The starting design is an antibody Fv modelled against a DUF7344 domain-containing protein, where it sits across a patch of loops, strands and helices.

Target sequence: MTEFPIVDENGIVRATPSADTVLELLANDRRRAVVAALDRHDENWMRVETLVERLSTTFETTEWKIELHHVHLPMLDDEGLVEYDDRNGTVRYYDCELVTDVLTAVERHAIG

Starting design: VH: EVQLQQSGAELVKPGASVKLSCTASGFSITINDIHWVKQRPEKGLEWIGRIAPSKRSIKYDPKFQDKATITADTSSNTAYLQLSSLTSEDTAVYYCAGNSLGNLTYWGQGTTLTVSS VL: DIQMTQSPASLSASVGETVTITCRASGNIGIYVAWYQQKQGKSPQLLVYNADKLEDGVPSRFSGSGSGTQYSLKINSLQPEDFGSYYCQHQGEGSATFGGGTKLEIK

This is the structural model for those sequences.
Amino acid sequence: MTEFPIVDENGIVRATPSADTVLELLANDRRRAVVAALDRHDENWMRVETLVERLSTTFETTEWKIELHHVHLPMLDDEGLVEYDDRNGTVRYYDCELVTDVLTAVERHAIG
Amino acid sequence: EVQLQQSGAELVKPGASVKLSCTASGFSITINDIHWVKQRPEKGLEWIGRIAPSKRSIKYDPKFQDKATITADTSSNTAYLQLSSLTSEDTAVYYCAGNSLGNLTYWGQGTTLTVSS
Amino acid sequence: DIQMTQSPASLSASVGETVTITCRASGNIGIYVAWYQQKQGKSPQLLVYNADKLEDGVPSRFSGSGSGTQYSLKINSLQPEDFGSYYCQHQGEGSATFGGGTKLEIK
Repeated sequence: MTEFPIVDENGIVRATPSADTVLELLANDRRRAVVAALDRHDENWMRVETLVERLSTTFETTEWKIELHHVHLPMLDDEGLVEYDDRNGTVRYYDCELVTDVLTAVERHAIG
Repeated sequence: EVQLQQSGAELVKPGASVKLSCTASGFSITINDIHWVKQRPEKGLEWIGRIAPSKRSIKYDPKFQDKATITADTSSNTAYLQLSSLTSEDTAVYYCAGNSLGNLTYWGQGTTLTVSS
Repeated sequence: DIQMTQSPASLSASVGETVTITCRASGNIGIYVAWYQQKQGKSPQLLVYNADKLEDGVPSRFSGSGSGTQYSLKINSLQPEDFGSYYCQHQGEGSATFGGGTKLEIK
């Protein structure tokens, strides 16, 4: 089974998700948009309010903000792709090679 | 635990270039940002710029864009600040600082640069 | 690009007094202001972040407040070790703009 390590701020492996896990995380179009925004960002971290603002032209802010806080960020956090600090409203993003490859492939075939 | 160790004091002539270093321990520069801050005598803190190596991203304050070059060597966990075409206005203490989610939590001890003819 | 205007530039006060230092941002930056203390000959040290959150190990006599464009650092019951310079900073996403600083002298 092919593994895709995620390395923390100290150079230590924080997670090794399987390909199935990565594909499942990216199967939802809203969660995929969240991950794409984090992956393209110039910093290793982002404020949740900035993330909401950048995606607000696509989604209703109130409903998807609830979904972001209660579904998407927790799922990404559980699998080690992000570190979600609900108290301070911040997300730290950790690179995963397969995630980037999937996002690139999806964008090449443009969904709209 | 986290330490940012900066290179020693420099005395240089006008027109020269200098390269200052900042080596981290307990803190990986691969996935964190390193900021550089200037403090001239009797002046406040001035942000020079920052490097985010995992994002291949470098940002500068416009005042320093033609003066400063920030680089990093992730294999040695070291960030660098190169200052070119030095003048007396570049005489200052230069700090490196580690970003922790939007604030500068960890600071090096500072490197004193003196530009003297 | 956000500019931070800090006042006063210098301040003298006696041990036991309460002082307030203010900082004004050139645009709305929400809660994203940090405060630093720098003692003579030392590196800056983080005191407050996100406008009102105290960094671990900082005495509770320090407090921050504000949102939008107006921010304050308050030091209750000044101690001799509080002498030094204080800086506000916009906690930018990828940038870090400082105010001009306040030199606090203890009488």

Residues are numbered sequentially along each chain, not by an antibody scheme. Heavy-chain CDR-H1 lies along target D8, E9 and N10, while heavy-chain R50, K55 and K59 in CDR-H2 meet the acidic target pair D42 and E43. Heavy-chain L101 rests against target W45 and R92, and the light chain covers target R47, E49 and T50. All structures and effects on binding described here are computed, not measured. Each design makes one swap in the baseline, the best design up to that point.

## Light-chain Y32→M

If light-chain Y32→M is adopted, the baseline is predicted to remain by far the better binder. The CDR-L1 tyrosine lies against target R47 and E49 and hydrogen bonds to E49. Methionine has neither ring nor hydroxyl, which may explain the loss, but the variant cannot be placed reliably enough to compare contacts.

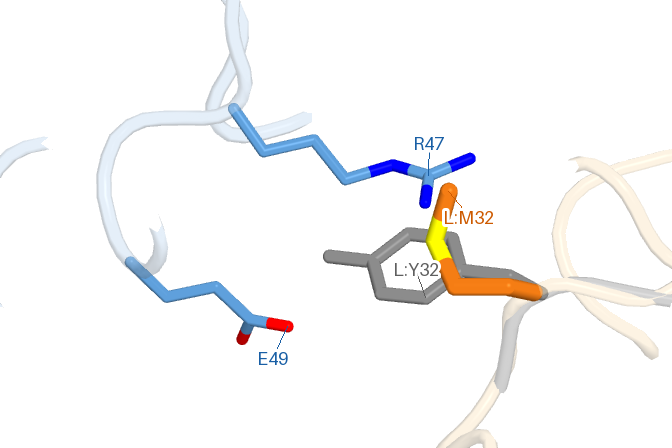
Light-chain Y32→M laid onto the earlier pose, with the old side chain in gray, the new one in orange, and target R47 and E49 in blue. The close-ups each come from a single predicted structure, whose polar contacts are dashed; the discussion ignores those that don't recur across predictions.

## Light-chain Y49→F

Against the target, the light-chain Y49→F design is predicted to perform better than the baseline. This framework tyrosine only grazes target N88, whereas phenylalanine settles against R87 and N88, and neighbouring light-chain N50 gains a hydrogen bond to the N88 backbone. Removing the hydroxyl plausibly lets the ring sit closer to this loop. The swap is carried forward.

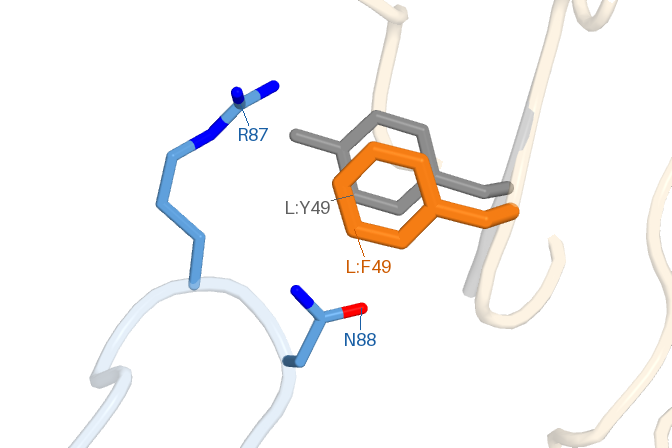
Light-chain Y49→F beside target R87 and N88.

## Heavy-chain S57→N

The swap modelled here is heavy-chain S57→N, and it appears to impair binding. In CDR-H2, asparagine makes fuller contact with target D42 than serine does. However, D42 loses its backbone hydrogen bond with heavy-chain R50 and its salt bridge with heavy-chain K59, suggesting that the larger side chain displaces more useful partners. Serine stays.

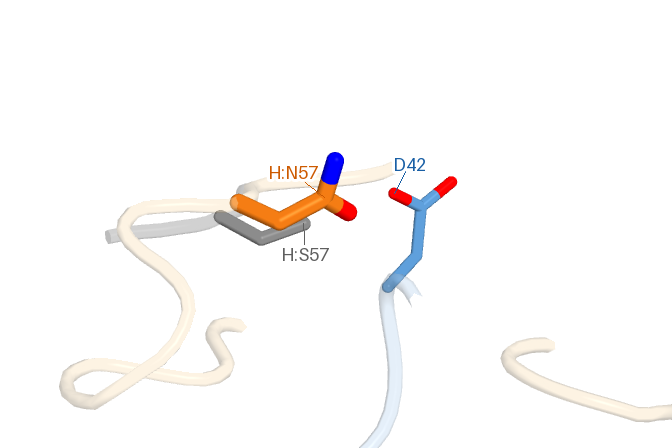
Heavy-chain S57→N beside target D42.

## Heavy-chain L101→M

Carrying heavy-chain L101→M, the Fv improves on the baseline in predicted binding. Both CDR-H3 residues lie against target D85 and R92, but methionine also hydrogen bonds to target N88 through its backbone. Its flexible, unbranched side chain may let the loop settle more favourably. Although heavy-chain S28 loses contact with target N10, this design becomes the baseline.

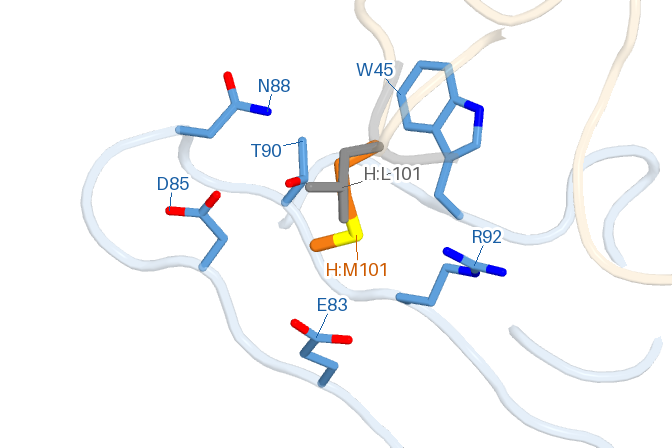
Heavy-chain L101→M among target W45, E83, D85, N88, T90 and R92.

## Light-chain N50→D

With light-chain N50→D, the Fv is expected to bind more loosely than the baseline. The CDR-L2 asparagine hydrogen bonds to both the backbone and side chain of target N88, which aspartate scarcely reaches. Aspartate cannot donate a hydrogen bond, a likely cause. The bond from heavy-chain M101 to N88 also disappears, and the swap is dropped.

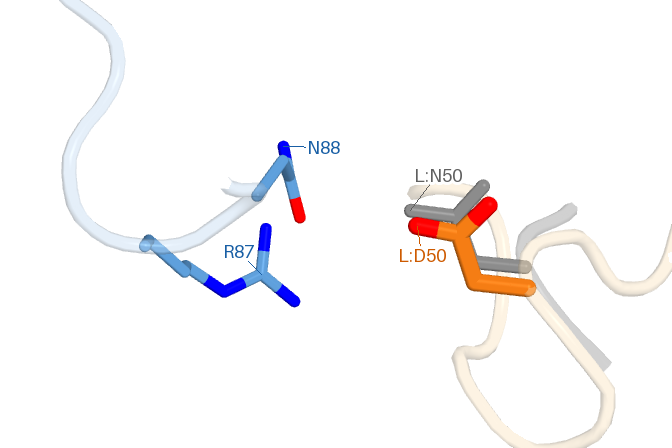
Light-chain N50→D beside target R87 and N88.

## Heavy-chain G102→R

If heavy-chain G102→R goes ahead, predicted binding falls far below the baseline. The CDR-H3 glycine only brushes target W45, while arginine brings a positive charge close to target R87. Repulsion and bulk may both contribute, and the salt bridge from heavy-chain K59 to target E43 is lost as well. Glycine is retained.

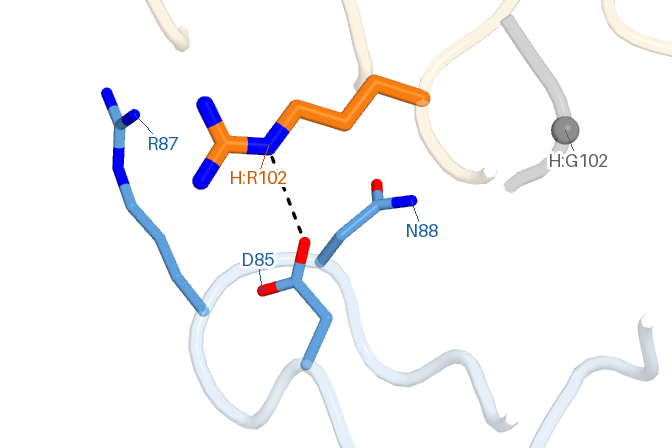
Heavy-chain G102→R near target D85, R87 and N88, with the old binder laid onto the new pose.

## Heavy-chain D33→Y

The heavy-chain D33→Y design performs far worse than the baseline in the prediction. This CDR-H1 aspartate sits near the like charge of target E43; tyrosine instead rests against E43 and N44 and bonds to the N44 backbone. Yet heavy-chain S54 and K55 lose contact with N44, and heavy-chain K59 loses its bridge to E43. The ring seems to disrupt more than it adds, and aspartate stays.

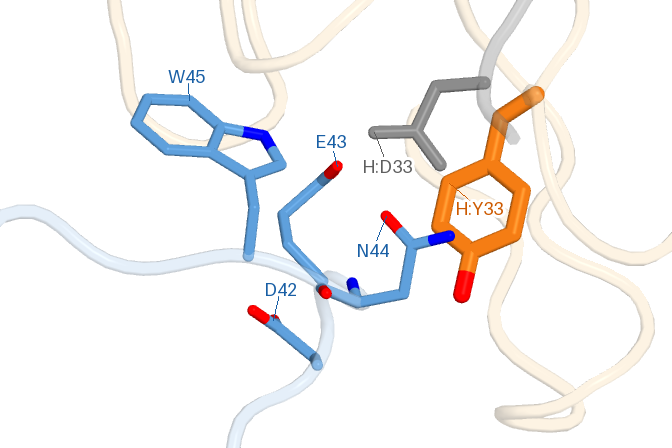
Heavy-chain D33→Y beside target D42, E43, N44 and W45.

## Light-chain Y32→E

Modelled next is light-chain Y32→E, which appears to impair binding severely. Glutamate forms a salt bridge with target R47 but gives up the tyrosine's hydrogen bond to target E49, and light-chain E93 shifts from target W45 and R47 toward H41 and R54. The new charge pairing apparently cannot repay this rearrangement, and the swap is discarded.

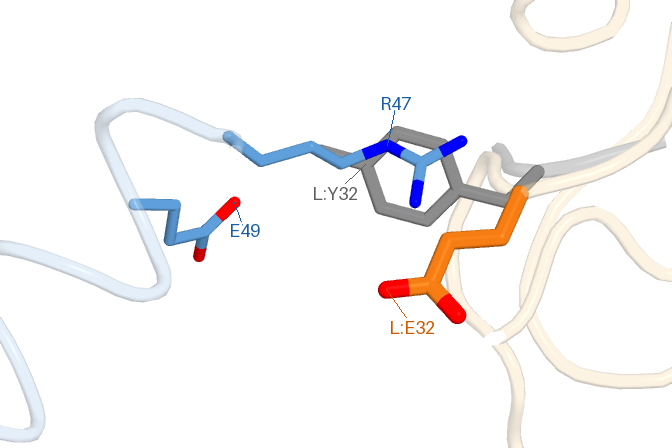
Light-chain Y32→E beside target R47 and E49.

## Light-chain G94→S

Carrying light-chain G94→S, the Fv is predicted to bind less well than the baseline. The CDR-L3 glycine skims target E43 and W45, and serine skims only E43. Heavy-chain R50 loses its bond to the target D42 backbone, and heavy-chain K59 its bridge to E43. Even a small side chain may alter this loop's shape, and glycine is kept.

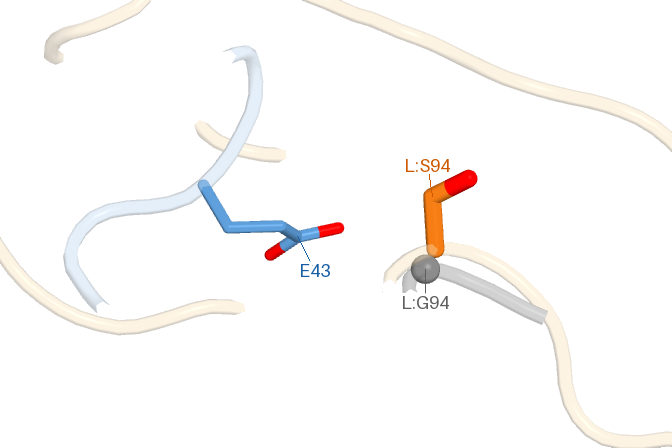
Light-chain G94→S beside target E43.

## Heavy-chain G102→Q

For heavy-chain G102→Q, the prediction is looser binding than the baseline. Unlike glycine, glutamine engages fully, lying against target W45 and T90 and hydrogen bonding to R47 and N88. Meanwhile, heavy-chain M101 and light-chain N50 both give up bonding to the N88 side chain. The new contacts may compete with better ones, and the baseline stands.

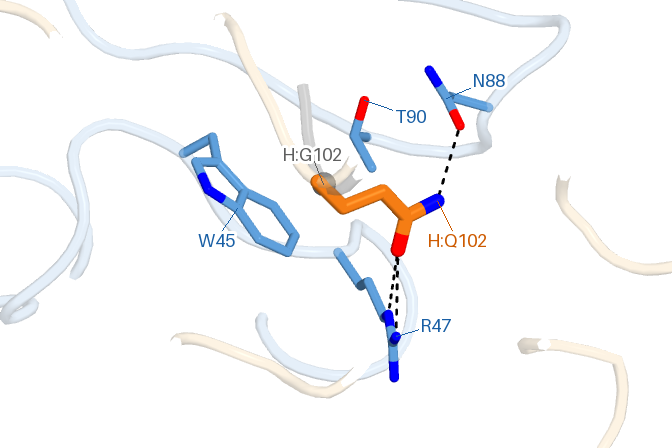
Heavy-chain G102→Q among target W45, R47, N88 and T90.

## Light-chain N50→F

If light-chain N50→F is made, the baseline is expected to be much the stronger binder. Phenylalanine cannot reproduce the asparagine's hydrogen bonds to target N88 and may crowd that loop. No dependable pose emerges, so this reading rests on chemistry alone. Asparagine stays.

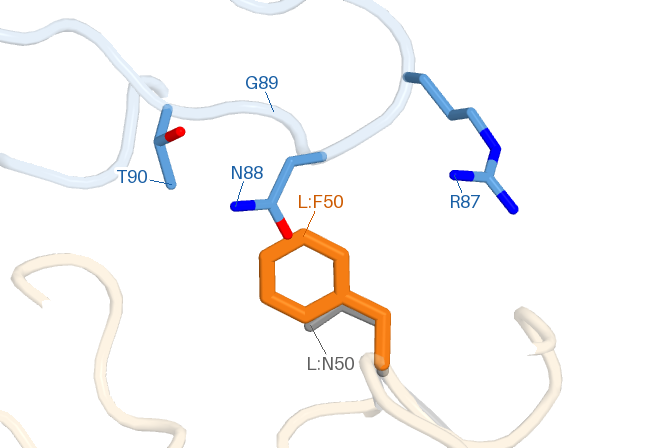
Light-chain N50→F laid onto the earlier pose, near target R87, N88, G89 and T90.

## Light-chain G94→E

Against the target, the light-chain G94→E design is computed to perform worse than the baseline. Glutamate finds no lasting partner to replace the glycine's faint contacts with target E43 and W45. Heavy-chain R50 gains a salt bridge to target D42, but heavy-chain K59 loses E43 and light-chain E93 loses W45. As with serine, the harm seems indirect, and the swap is dropped.

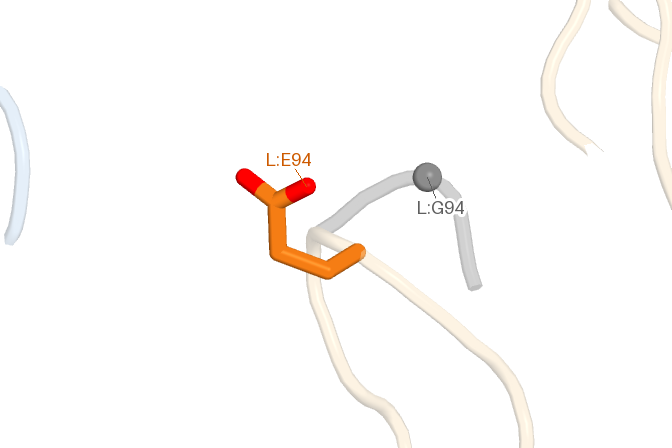
Light-chain G94→E, with the old binder laid onto the new pose and no target residue close enough to draw.

## Heavy-chain S54→I

When heavy-chain S54→I is modelled, it appears to weaken binding. The CDR-H2 serine hydrogen bonds to target N44, whereas isoleucine lies against target D95, and heavy-chain I31 loses its backbone bond to target R92. A nonpolar contact with an acidic residue is probably a poor exchange for these bonds. Serine remains.

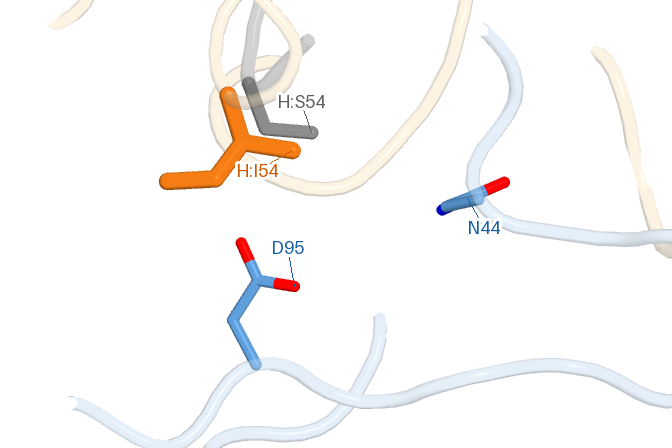
Heavy-chain S54→I beside target N44 and D95.

## Light-chain E93→Q

Bearing light-chain E93→Q, the Fv falls behind the baseline in predicted binding. The CDR-L3 glutamate lies across target W45, R47 and T50, hydrogen bonding to T50 and the R47 backbone. Glutamine bonds instead to target H41 and the W45 backbone. The original site seems to suit a carboxylate, whose oxygens both accept hydrogen bonds. Glutamate is kept.

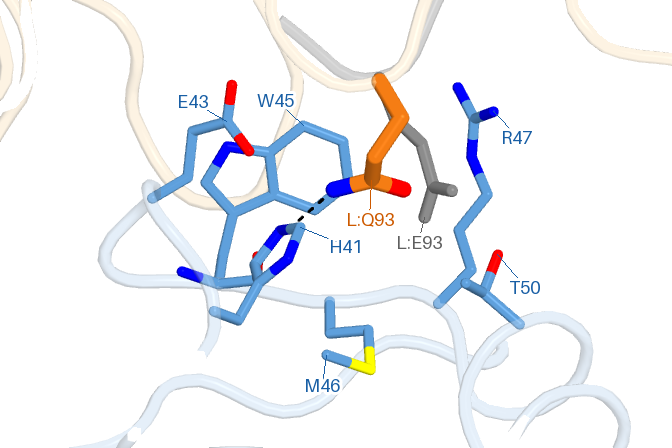
Light-chain E93→Q among target H41, W45, R47 and T50.

## Light-chain Y32→W

With light-chain Y32→W, the Fv is predicted to bind far more loosely than the baseline. Tryptophan preserves both the contact with target R47 and the hydrogen bond to target E49, so the local contacts do not explain the loss. The larger ring may shift the Fv, since heavy-chain K59 loses its bridge to target E43 while other contacts form. Tyrosine stays.

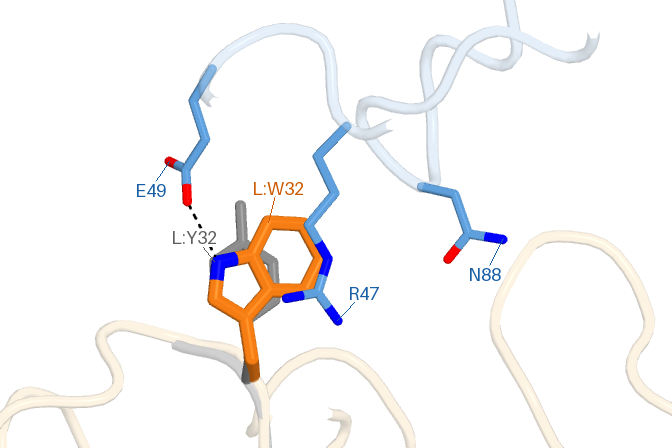
Light-chain Y32→W beside target R47, E49 and N88.

## Light-chain Q91→M

If light-chain Q91→M is introduced, the baseline remains the better predicted binder. Either CDR-L3 residue hydrogen bonds to target R47 through its own backbone. With methionine, however, light-chain E93 no longer rests on target W45 and R47, and heavy-chain K59 loses target E43. Glutamine may help hold the loop in shape, and it is retained.

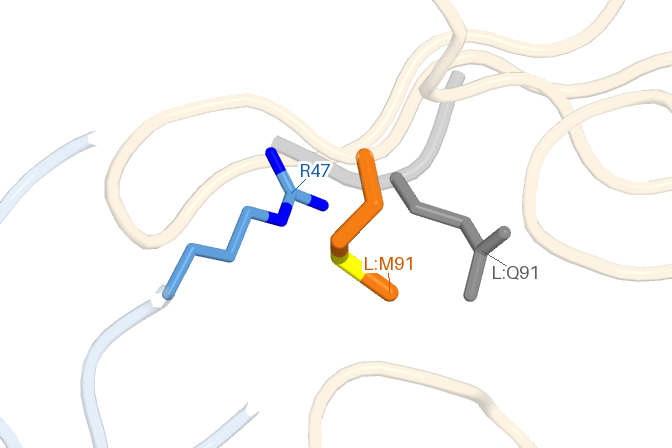
Light-chain Q91→M beside target R47.

## Heavy-chain I31→R

Against the target, the heavy-chain I31→R design is predicted to outperform the baseline. In CDR-H1, isoleucine contacts target D8 and E9, while arginine extends along V7, E9 and G11. Its backbone keeps the bond to target R92 but loses that to N44. Heavy-chain S28 also gains a backbone bond to target N10, and heavy-chain N99 comes against target W45. A long, positive side chain plausibly suits this acidic loop, although no salt bridge appears. The swap is carried forward.

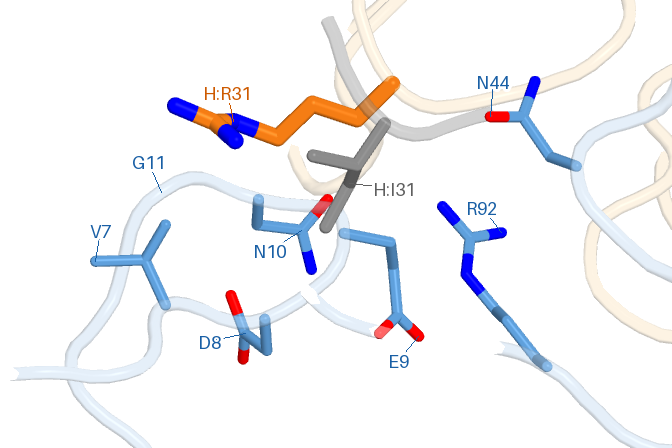
Heavy-chain I31→R beside target V7 to G11, N44 and R92.

## What the target favours

The best design overall combines light-chain Y49→F with heavy-chain L101→M and I31→R. It is predicted to bind far better than the starting design, with moderate confidence in the modelled interface.

Final design: VH: EVQLQQSGAELVKPGASVKLSCTASGFSITRNDIHWVKQRPEKGLEWIGRIAPSKRSIKYDPKFQDKATITADTSSNTAYLQLSSLTSEDTAVYYCAGNSMGNLTYWGQGTTLTVSS VL: DIQMTQSPASLSASVGETVTITCRASGNIGIYVAWYQQKQGKSPQLLVFNADKLEDGVPSRFSGSGSGTQYSLKINSLQPEDFGSYYCQHQGEGSATFGGGTKLEIK

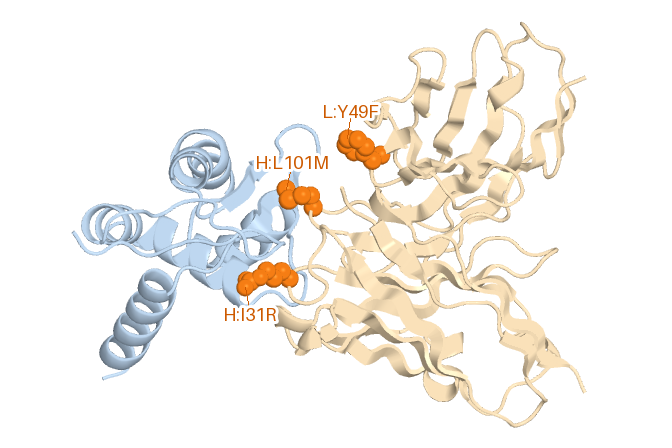
The final complex, with the target in pale blue, the binder in pale orange and side chains that differ from the start as orange spheres.

The predictions favour arginine at heavy-chain 31 along the target's V7 to G11 loop, and flexible methionine at heavy-chain 101 against target E83, D85 and R92. Target R87 and N88 are best met by phenylalanine at light-chain 49 and a small amide at light-chain 50. Around target R47, the preference is for tyrosine at light-chain 32, where every replacement tried does far worse, together with glutamine at light-chain 91 and a carboxylate at light-chain 93.

Target D42 to N44 appears to want the basic heavy-chain R50, K55 and K59, supported by small polar residues at heavy-chain 33, 54 and 57. The bridge from heavy-chain K59 to target E43 vanishes in many weaker designs, although no swap tests it directly. The predictions argue against adding bulk around this polar network or replacing the glycines at heavy-chain 102 and light-chain 94, particularly when that puts a positive charge beside target R87. They also disfavour new contacts that come at the cost of the existing bonds to target E43 and N88.